The target is a DUF551 domain-containing protein from Enterobacterales.

Target sequence: MGKVTFVVEFEDGKEPAVNGHTEILGGRLCRVAWLDVIALDDEGSCNCVHDCLPPGNQQVLLFDANGEGWIIGWRSLWYGPGQVETGEWEWSFQIEGMTDLDITHWAPIPEGPEEL

Starting binder sequence: SRERERLEAIADEAYREAEGLPEKERKDFEMLIERNLTKPTAAMMRQAVKNYLKVVPEDSPLYAAAEVYLERLAQ

Structure prediction before any mutation:
Amino acid sequence: MGKVTFVVEFEDGKEPAVNGHTEILGGRLCRVAWLDVIALDDEGSCNCVHDCLPPGNQQVLLFDANGEGWIIGWRSLWYGPGQVETGEWEWSFQIEGMTDLDITHWAPIPEGPEEL
Amino acid sequence: SRERERLEAIADEAYREAEGLPEKERKDFEMLIERNLTKPTAAMMRQAVKNYLKVVPEDSPLYAAAEVYLERLAQ
């Protein structure tokens, strides 16, 4: 069963009423959101590392522009004796042995479905 | 969770290795393990210890304790 997503703009207050019997182009309407979820996903899910770095020592999604795409990793902060931050850090990854990466963006990892 | 329980057991073993250290050095090692990672996984703990080993002098007792911990995390 295939699904297609549409985003449709109406004037405020002119939105049509919809329910479980509504059809769109001969298909069954199975989900409705009163906001542009595609724009929200584009806008809110991705941070350029040159603009903003992720919190240190916390797992995030990292985007590798050199072909791996989104992978799990973190900004690994270095500490010395006495818990003094050295100011140094490096990208670290859950899967070891990854080389030749160019991390350009990051995003928070979504909450797991069973832990909500 | 099962992963959290495993990580806690590894940390407990490292604390036992550290108990023979002077109090100040032991506290530094404990804080490395307990305080600096958010929801740590084994991979995060391994990397944190590897980075710590790059900064701690090789003749420090903290270095020896951290090496034991790193070996346990690699298994």

All structures and outcomes here come from comparing computed models, and none has been measured.

## Step 1: Q47Y+V55L

On binder helix 3, Gln47 hydrogen-bonds to target Glu90 and touches Ser92, while Val55 only grazes the target around Trp78. The calculation disfavors this pair, so the start remains the working design. The variant cannot be placed reliably on the target, leaving the cause unclear.

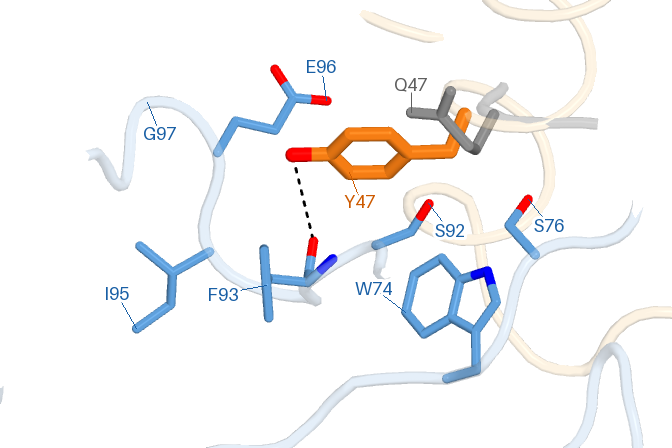
Q47Y, with the old side chain gray, the new one orange, and target residues including Trp74, Ser92 and Glu96 blue. Here and below, any dashes link polar atoms that lie close in one sampled model; the text follows the consensus of the predictions, so the two can differ.

## Step 2: L32M+K50R

Leu32 on binder helix 2 scarcely reaches target Gln83, and Lys50 on helix 3 only brushes target Glu96. The pair is strongly favored and enters the working design. Met32 rests against Gln83, and Arg50 forms a salt bridge with Glu96. Binder Arg35 also gains hydrogen bonds to target Tyr79 and Gln83, although binder Asp28 and Asn36 lose some contacts. Longer reach may help at both mutated positions, but their contributions cannot be separated.

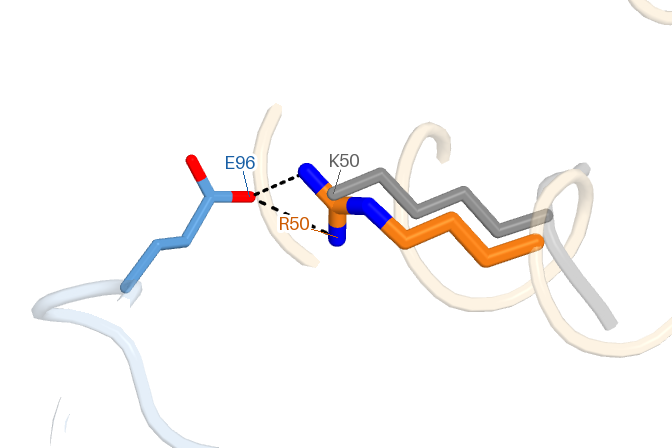
K50R beside target Glu96.

## Step 3: Q47N

Binder Gln47 now lies against target Trp74 and Ser92. Shortening it by one carbon is strongly disfavored. Asn47 keeps Trp74 and hydrogen-bonds to target Ser76 and Ser92, but other contacts shift, and binder Asn51 loses its hydrogen bond to target Trp78. The shorter amide may make its bonds at the expense of the surrounding fit.

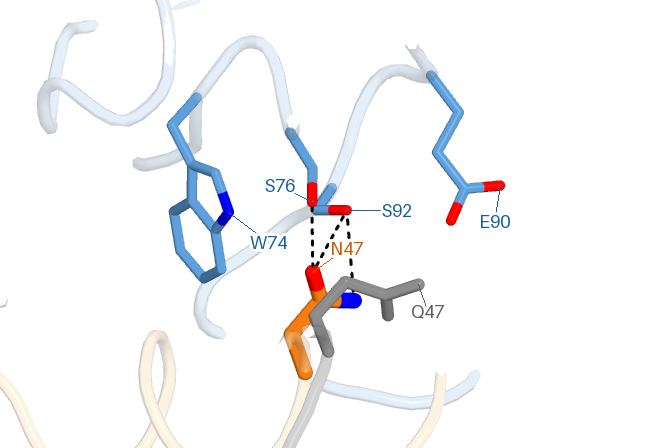
Q47N among target Trp74, Ser76, Glu90 and Ser92.

## Step 4: M31A

Met31 on binder helix 2 covers target Gly82 and Gln83. The calculation disfavors alanine here. Ala31 hardly reaches Gln83, and binder Arg35 also stops packing against that residue, suggesting that methionine fills space a methyl group leaves empty.

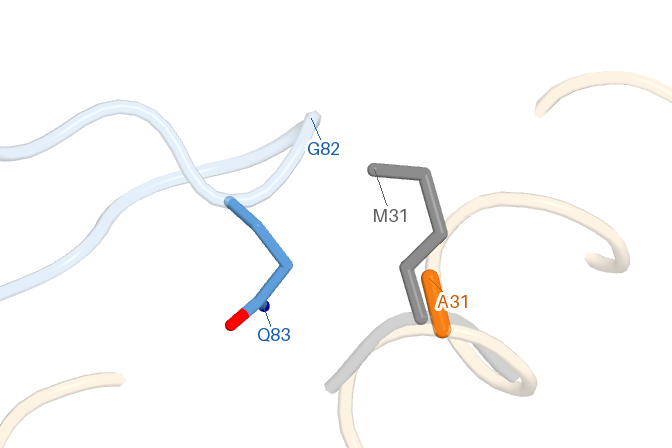
M31A near target Gly82 and Gln83.

## Step 5: D28E+R50F

Asp28 on binder helix 2 touches target Pro81 and hydrogen-bonds to the Gly82 backbone, while binder Arg50 pairs with target Glu96. This combination is strongly disfavored. No dependable bound arrangement emerges. Phenylalanine cannot form a salt bridge, a plausible cost, but the longer acid may contribute too.

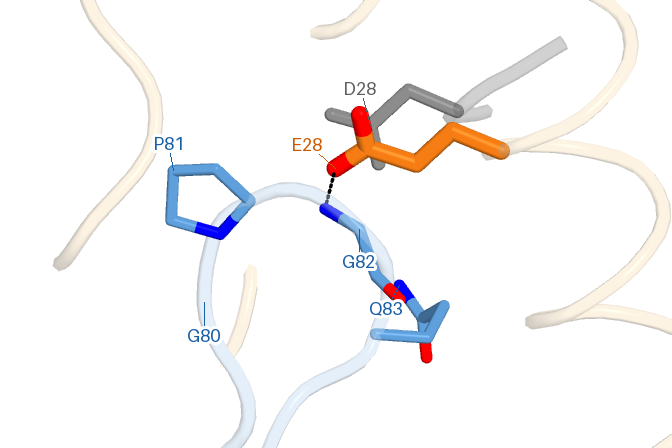
D28E alongside target Gly80 through Gln83.

## Step 6: K39L

Lys39, in the loop between binder helices 2 and 3, has no consistent target contact. Leucine is favored by the calculation and is carried forward. It settles against target Asn57, perhaps offering a better packing surface than the flexible, charged lysine.

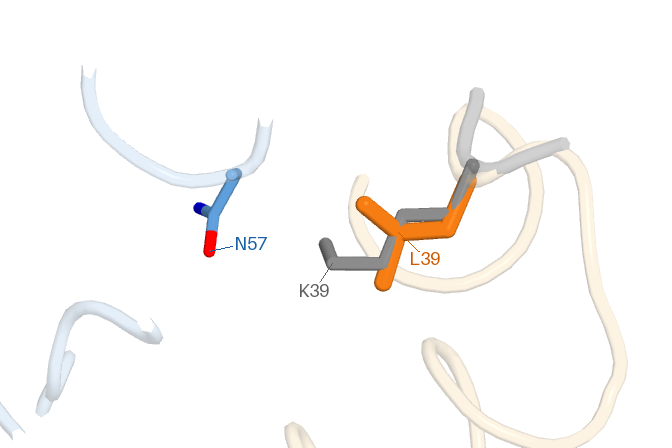
K39L next to target Asn57.

## Step 7: M31T+K54M

Binder Met31 spans target Gly82 and Gln83, and Lys54 on binder helix 3 lies against target Trp78 while forming a salt bridge with Glu90. Replacing both is strongly disfavored. Thr31 retains only Gln83, and Met54 only Trp78. The lost reach, the lost charge or both could be responsible.

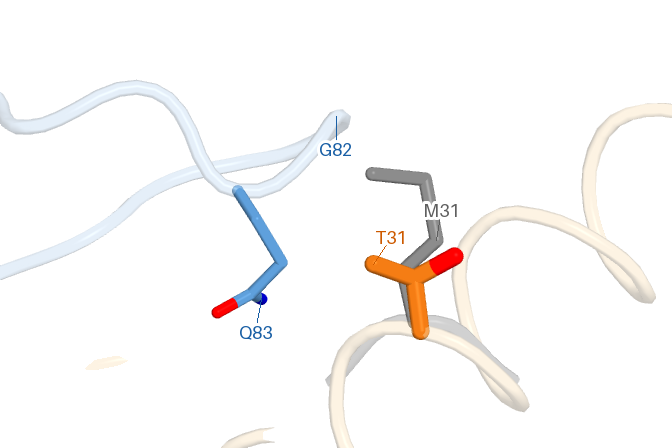
M31T beside target Gly82 and Gln83.

## Step 8: R35K+N51H

Arg35 on binder helix 2 both lies against and hydrogen-bonds to target Tyr79 and Gln83. Asn51 on binder helix 3 hydrogen-bonds to target Ser76, Trp78 and the Leu77 backbone. The calculation strongly disfavors the double mutation. Packing persists at both sites, but those hydrogen bonds vanish. His51 bonds to target Glu90 instead, and binder Lys54 loses its salt bridge there, so the ring may be disrupting a polar network.

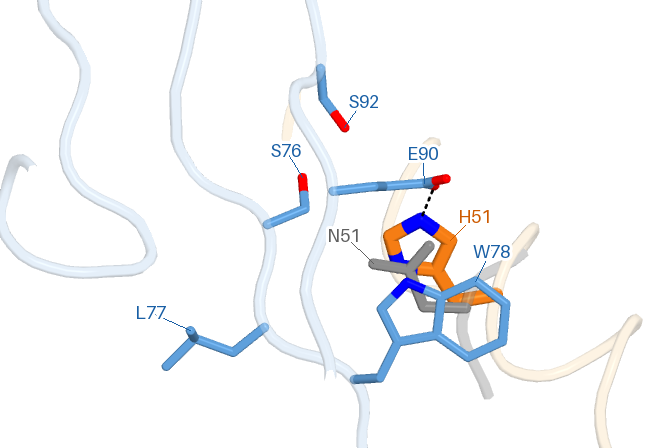
N51H with target Ser76, Leu77, Trp78 and Glu90.

## Step 9: D28E+R50K

Both mutations preserve charge, at binder Asp28, which meets target Pro81 and Gly82, and binder Arg50, which meets target Glu96. The variant is disfavored. Glu28 and Lys50 keep the same interactions, although binder Val55 loses touch with target Gly80. The contacts do little to explain the result; side-chain geometry may matter beyond charge.

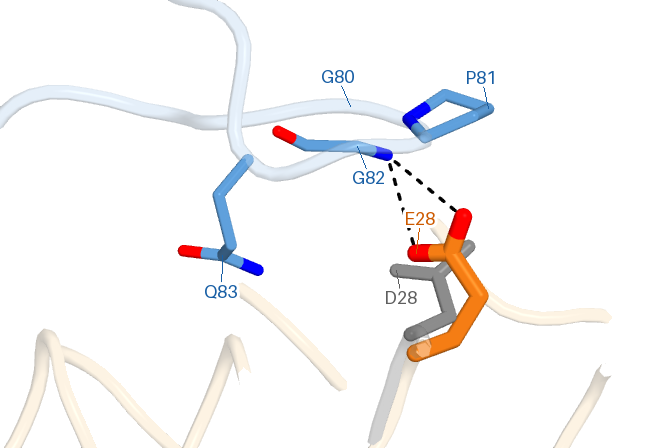
D28E near target Pro81 and Gly82.

## Step 10: Q47H

In the working design, Gln47 hydrogen-bonds to target Glu90 and touches Ser92. Histidine is strongly disfavored by the calculation. It contacts target Trp74 and Ser92 and bonds to the Phe93 backbone, but gives up Glu90. As with asparagine, new hydrogen bonds apparently fail to replace the fit of glutamine.

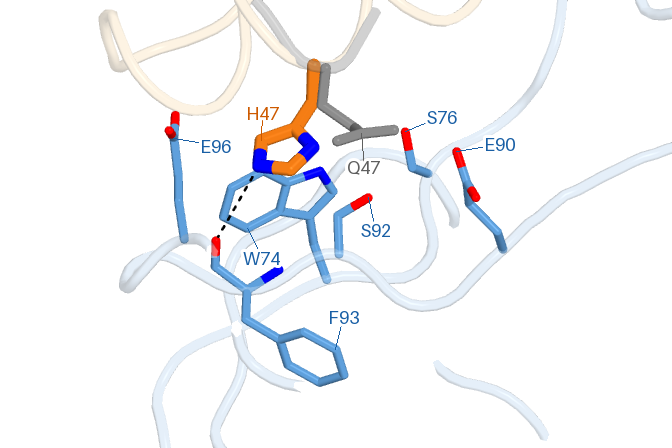
Q47H amid target Trp74, Glu90, Ser92 and Phe93.

## Step 11: M31V+K54Q

This step returns to binder Met31, over target Gly82 and Gln83, and binder Lys54, against target Trp78 and Glu90. The calculation strongly disfavors the pair. Val31 loses Gly82, and Gln54 keeps Trp78 without the salt bridge. The echo of step 7 suggests the same causes, although only position 31 has been tested alone.

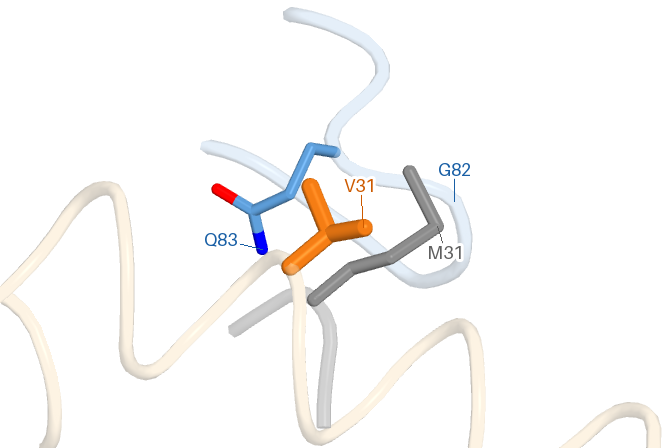
M31V next to target Gly82 and Gln83.

## Step 12: R35M+N51Y

Binder Arg35 hydrogen-bonds to target Tyr79 and Gln83, and binder Asn51 to the target stretch from Ser76 to Trp78. These replacements are strongly disfavored. The modelled complex is too uncertain to read contacts from. Tyrosine may be too bulky for the asparagine site, but its effect is not isolated.

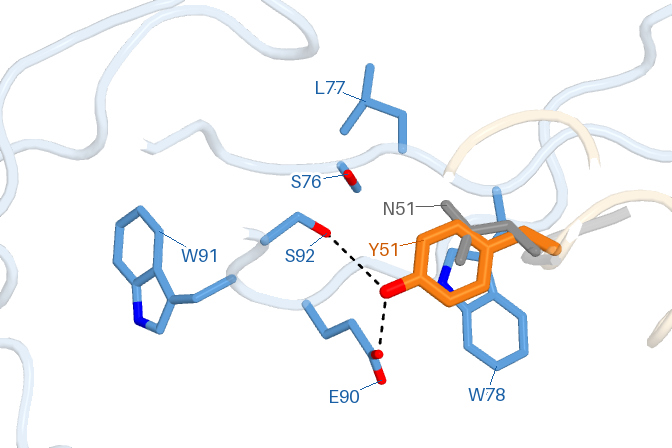
N51Y among target Ser76, Trp78, Glu90 and Trp91.

## Step 13: R35I+Q47Y

Isoleucine replaces binder Arg35 at target Tyr79 and Gln83, and tyrosine replaces binder Gln47 at target Glu90 and Ser92. Together they are strongly disfavored. The binder's placement is again unreliable, as in step 1, which casts suspicion on the shared Q47Y without clearing R35I.

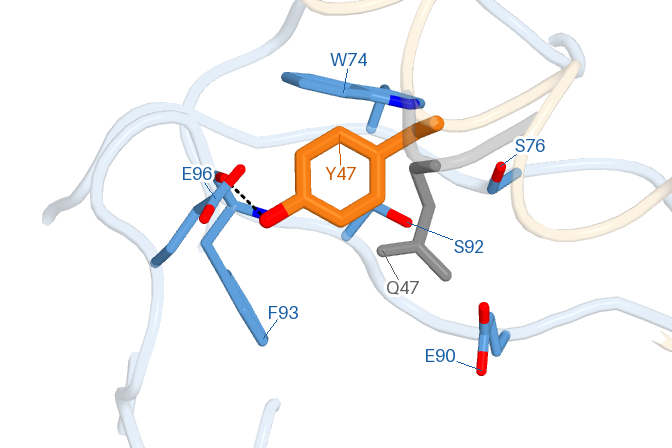
Q47Y near target Trp74, Glu90 and Ser92.

## Step 14: D28Y+Q47Y

Binder Asp28 hydrogen-bonds to the target's Gly82 backbone, and binder Gln47 to target Glu90. The calculation strongly disfavors the two tyrosines. Tyr28 lies against target Pro81 and Gly82, while Tyr47 reaches target Trp74, Ser92, Glu96 and the Phe93 backbone. Both original hydrogen bonds disappear, as does that from binder Asn51 to target Ser76. The added surface probably cannot repay these losses.

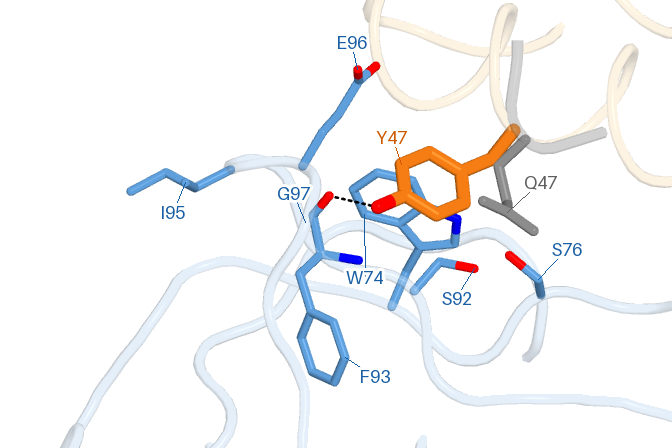
Q47Y with target Trp74, Ser92, Phe93 and Glu96.

## Step 15: A14L+R35F

Ala14 on binder helix 1 makes no lasting target contact, whereas binder Arg35 engages target Tyr79 and Gln83 through packing and hydrogen bonds. The pair is favored and joins the working design. Phe35 keeps the packing, binder Tyr52 gains contact with target Pro81, and Leu14 stays off the interface. Arginine's hydrogen bonds thus appear dispensable. An aromatic ring may suit Tyr79, though Leu14 could also help within the binder's fold.

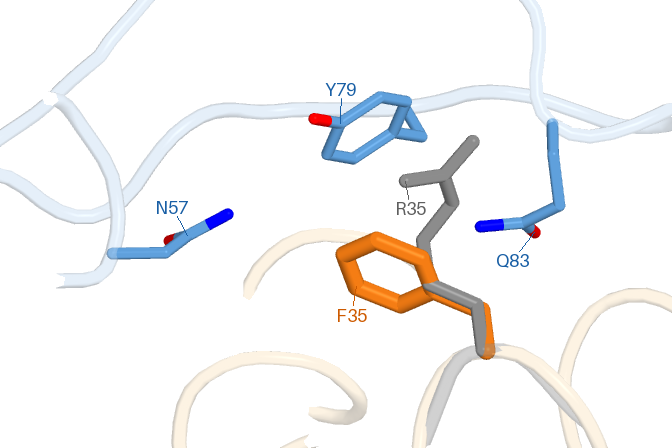
R35F beside target Asn57, Tyr79 and Gln83.

## Step 16: M44R

Met44 on binder helix 3 nestles against target Asn57, Gln59 and Trp74. Arginine is strongly disfavored. It keeps Trp74 and hydrogen-bonds to the Asn57 backbone but loses Gln59, suggesting that this patch prefers an uncharged packing partner.

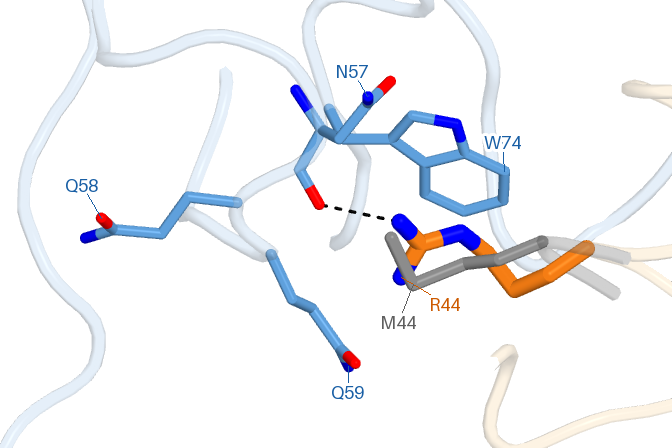
M44R among target Asn57, Gln58, Gln59 and Trp74.

## What this target wants

The best design overall comes from step 15. It carries A14L+L32M+R35F+K39L+K50R, has a confidently predicted interface and is strongly favored over the start.

Final sequence: SRERERLEAIADELYREAEGLPEKERKDFEMMIEFNLTLPTAAMMRQAVRNYLKVVPEDSPLYAAAEVYLERLAQ

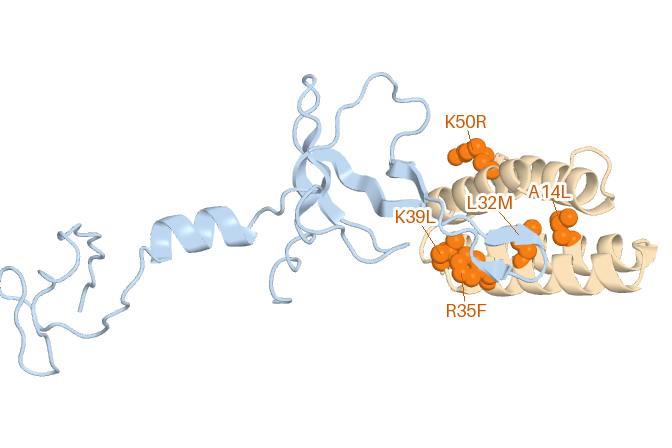
The final complex, with the target pale blue, the binder pale orange and side chains that differ from the start as orange spheres.

On binder helix 2, the predictions favor covering target Tyr79 through Gln83: Asp28 accepts a backbone hydrogen bond, while Met31, Met32 and Phe35 supply long or aromatic nonpolar surfaces. Leucine is preferred to lysine at binder position 39, although its contact with target Asn57 does not persist in the final model.

On binder helix 3, they favor uncharged Met44 against target Trp74, the amide of Gln47 toward target Glu90, and that of Asn51 toward target Ser76 and Trp78. Positive side chains meet the target's acids, with binder Arg46 and Arg50 at Glu96 and binder Lys54 at Glu90. Arg46 is never varied, and binder positions 28, 32, 35, 50, 51 and 54 change only in pairs, so their individual roles are less certain.

The predictions argue against shortening the binder's Met31, putting arginine at 44, or replacing Gln47 with a shorter amide or a ring. More tentatively, they discourage rings at 51 and loss of charge at 50 or 54. A new contact is worth weighing against the ones it displaces.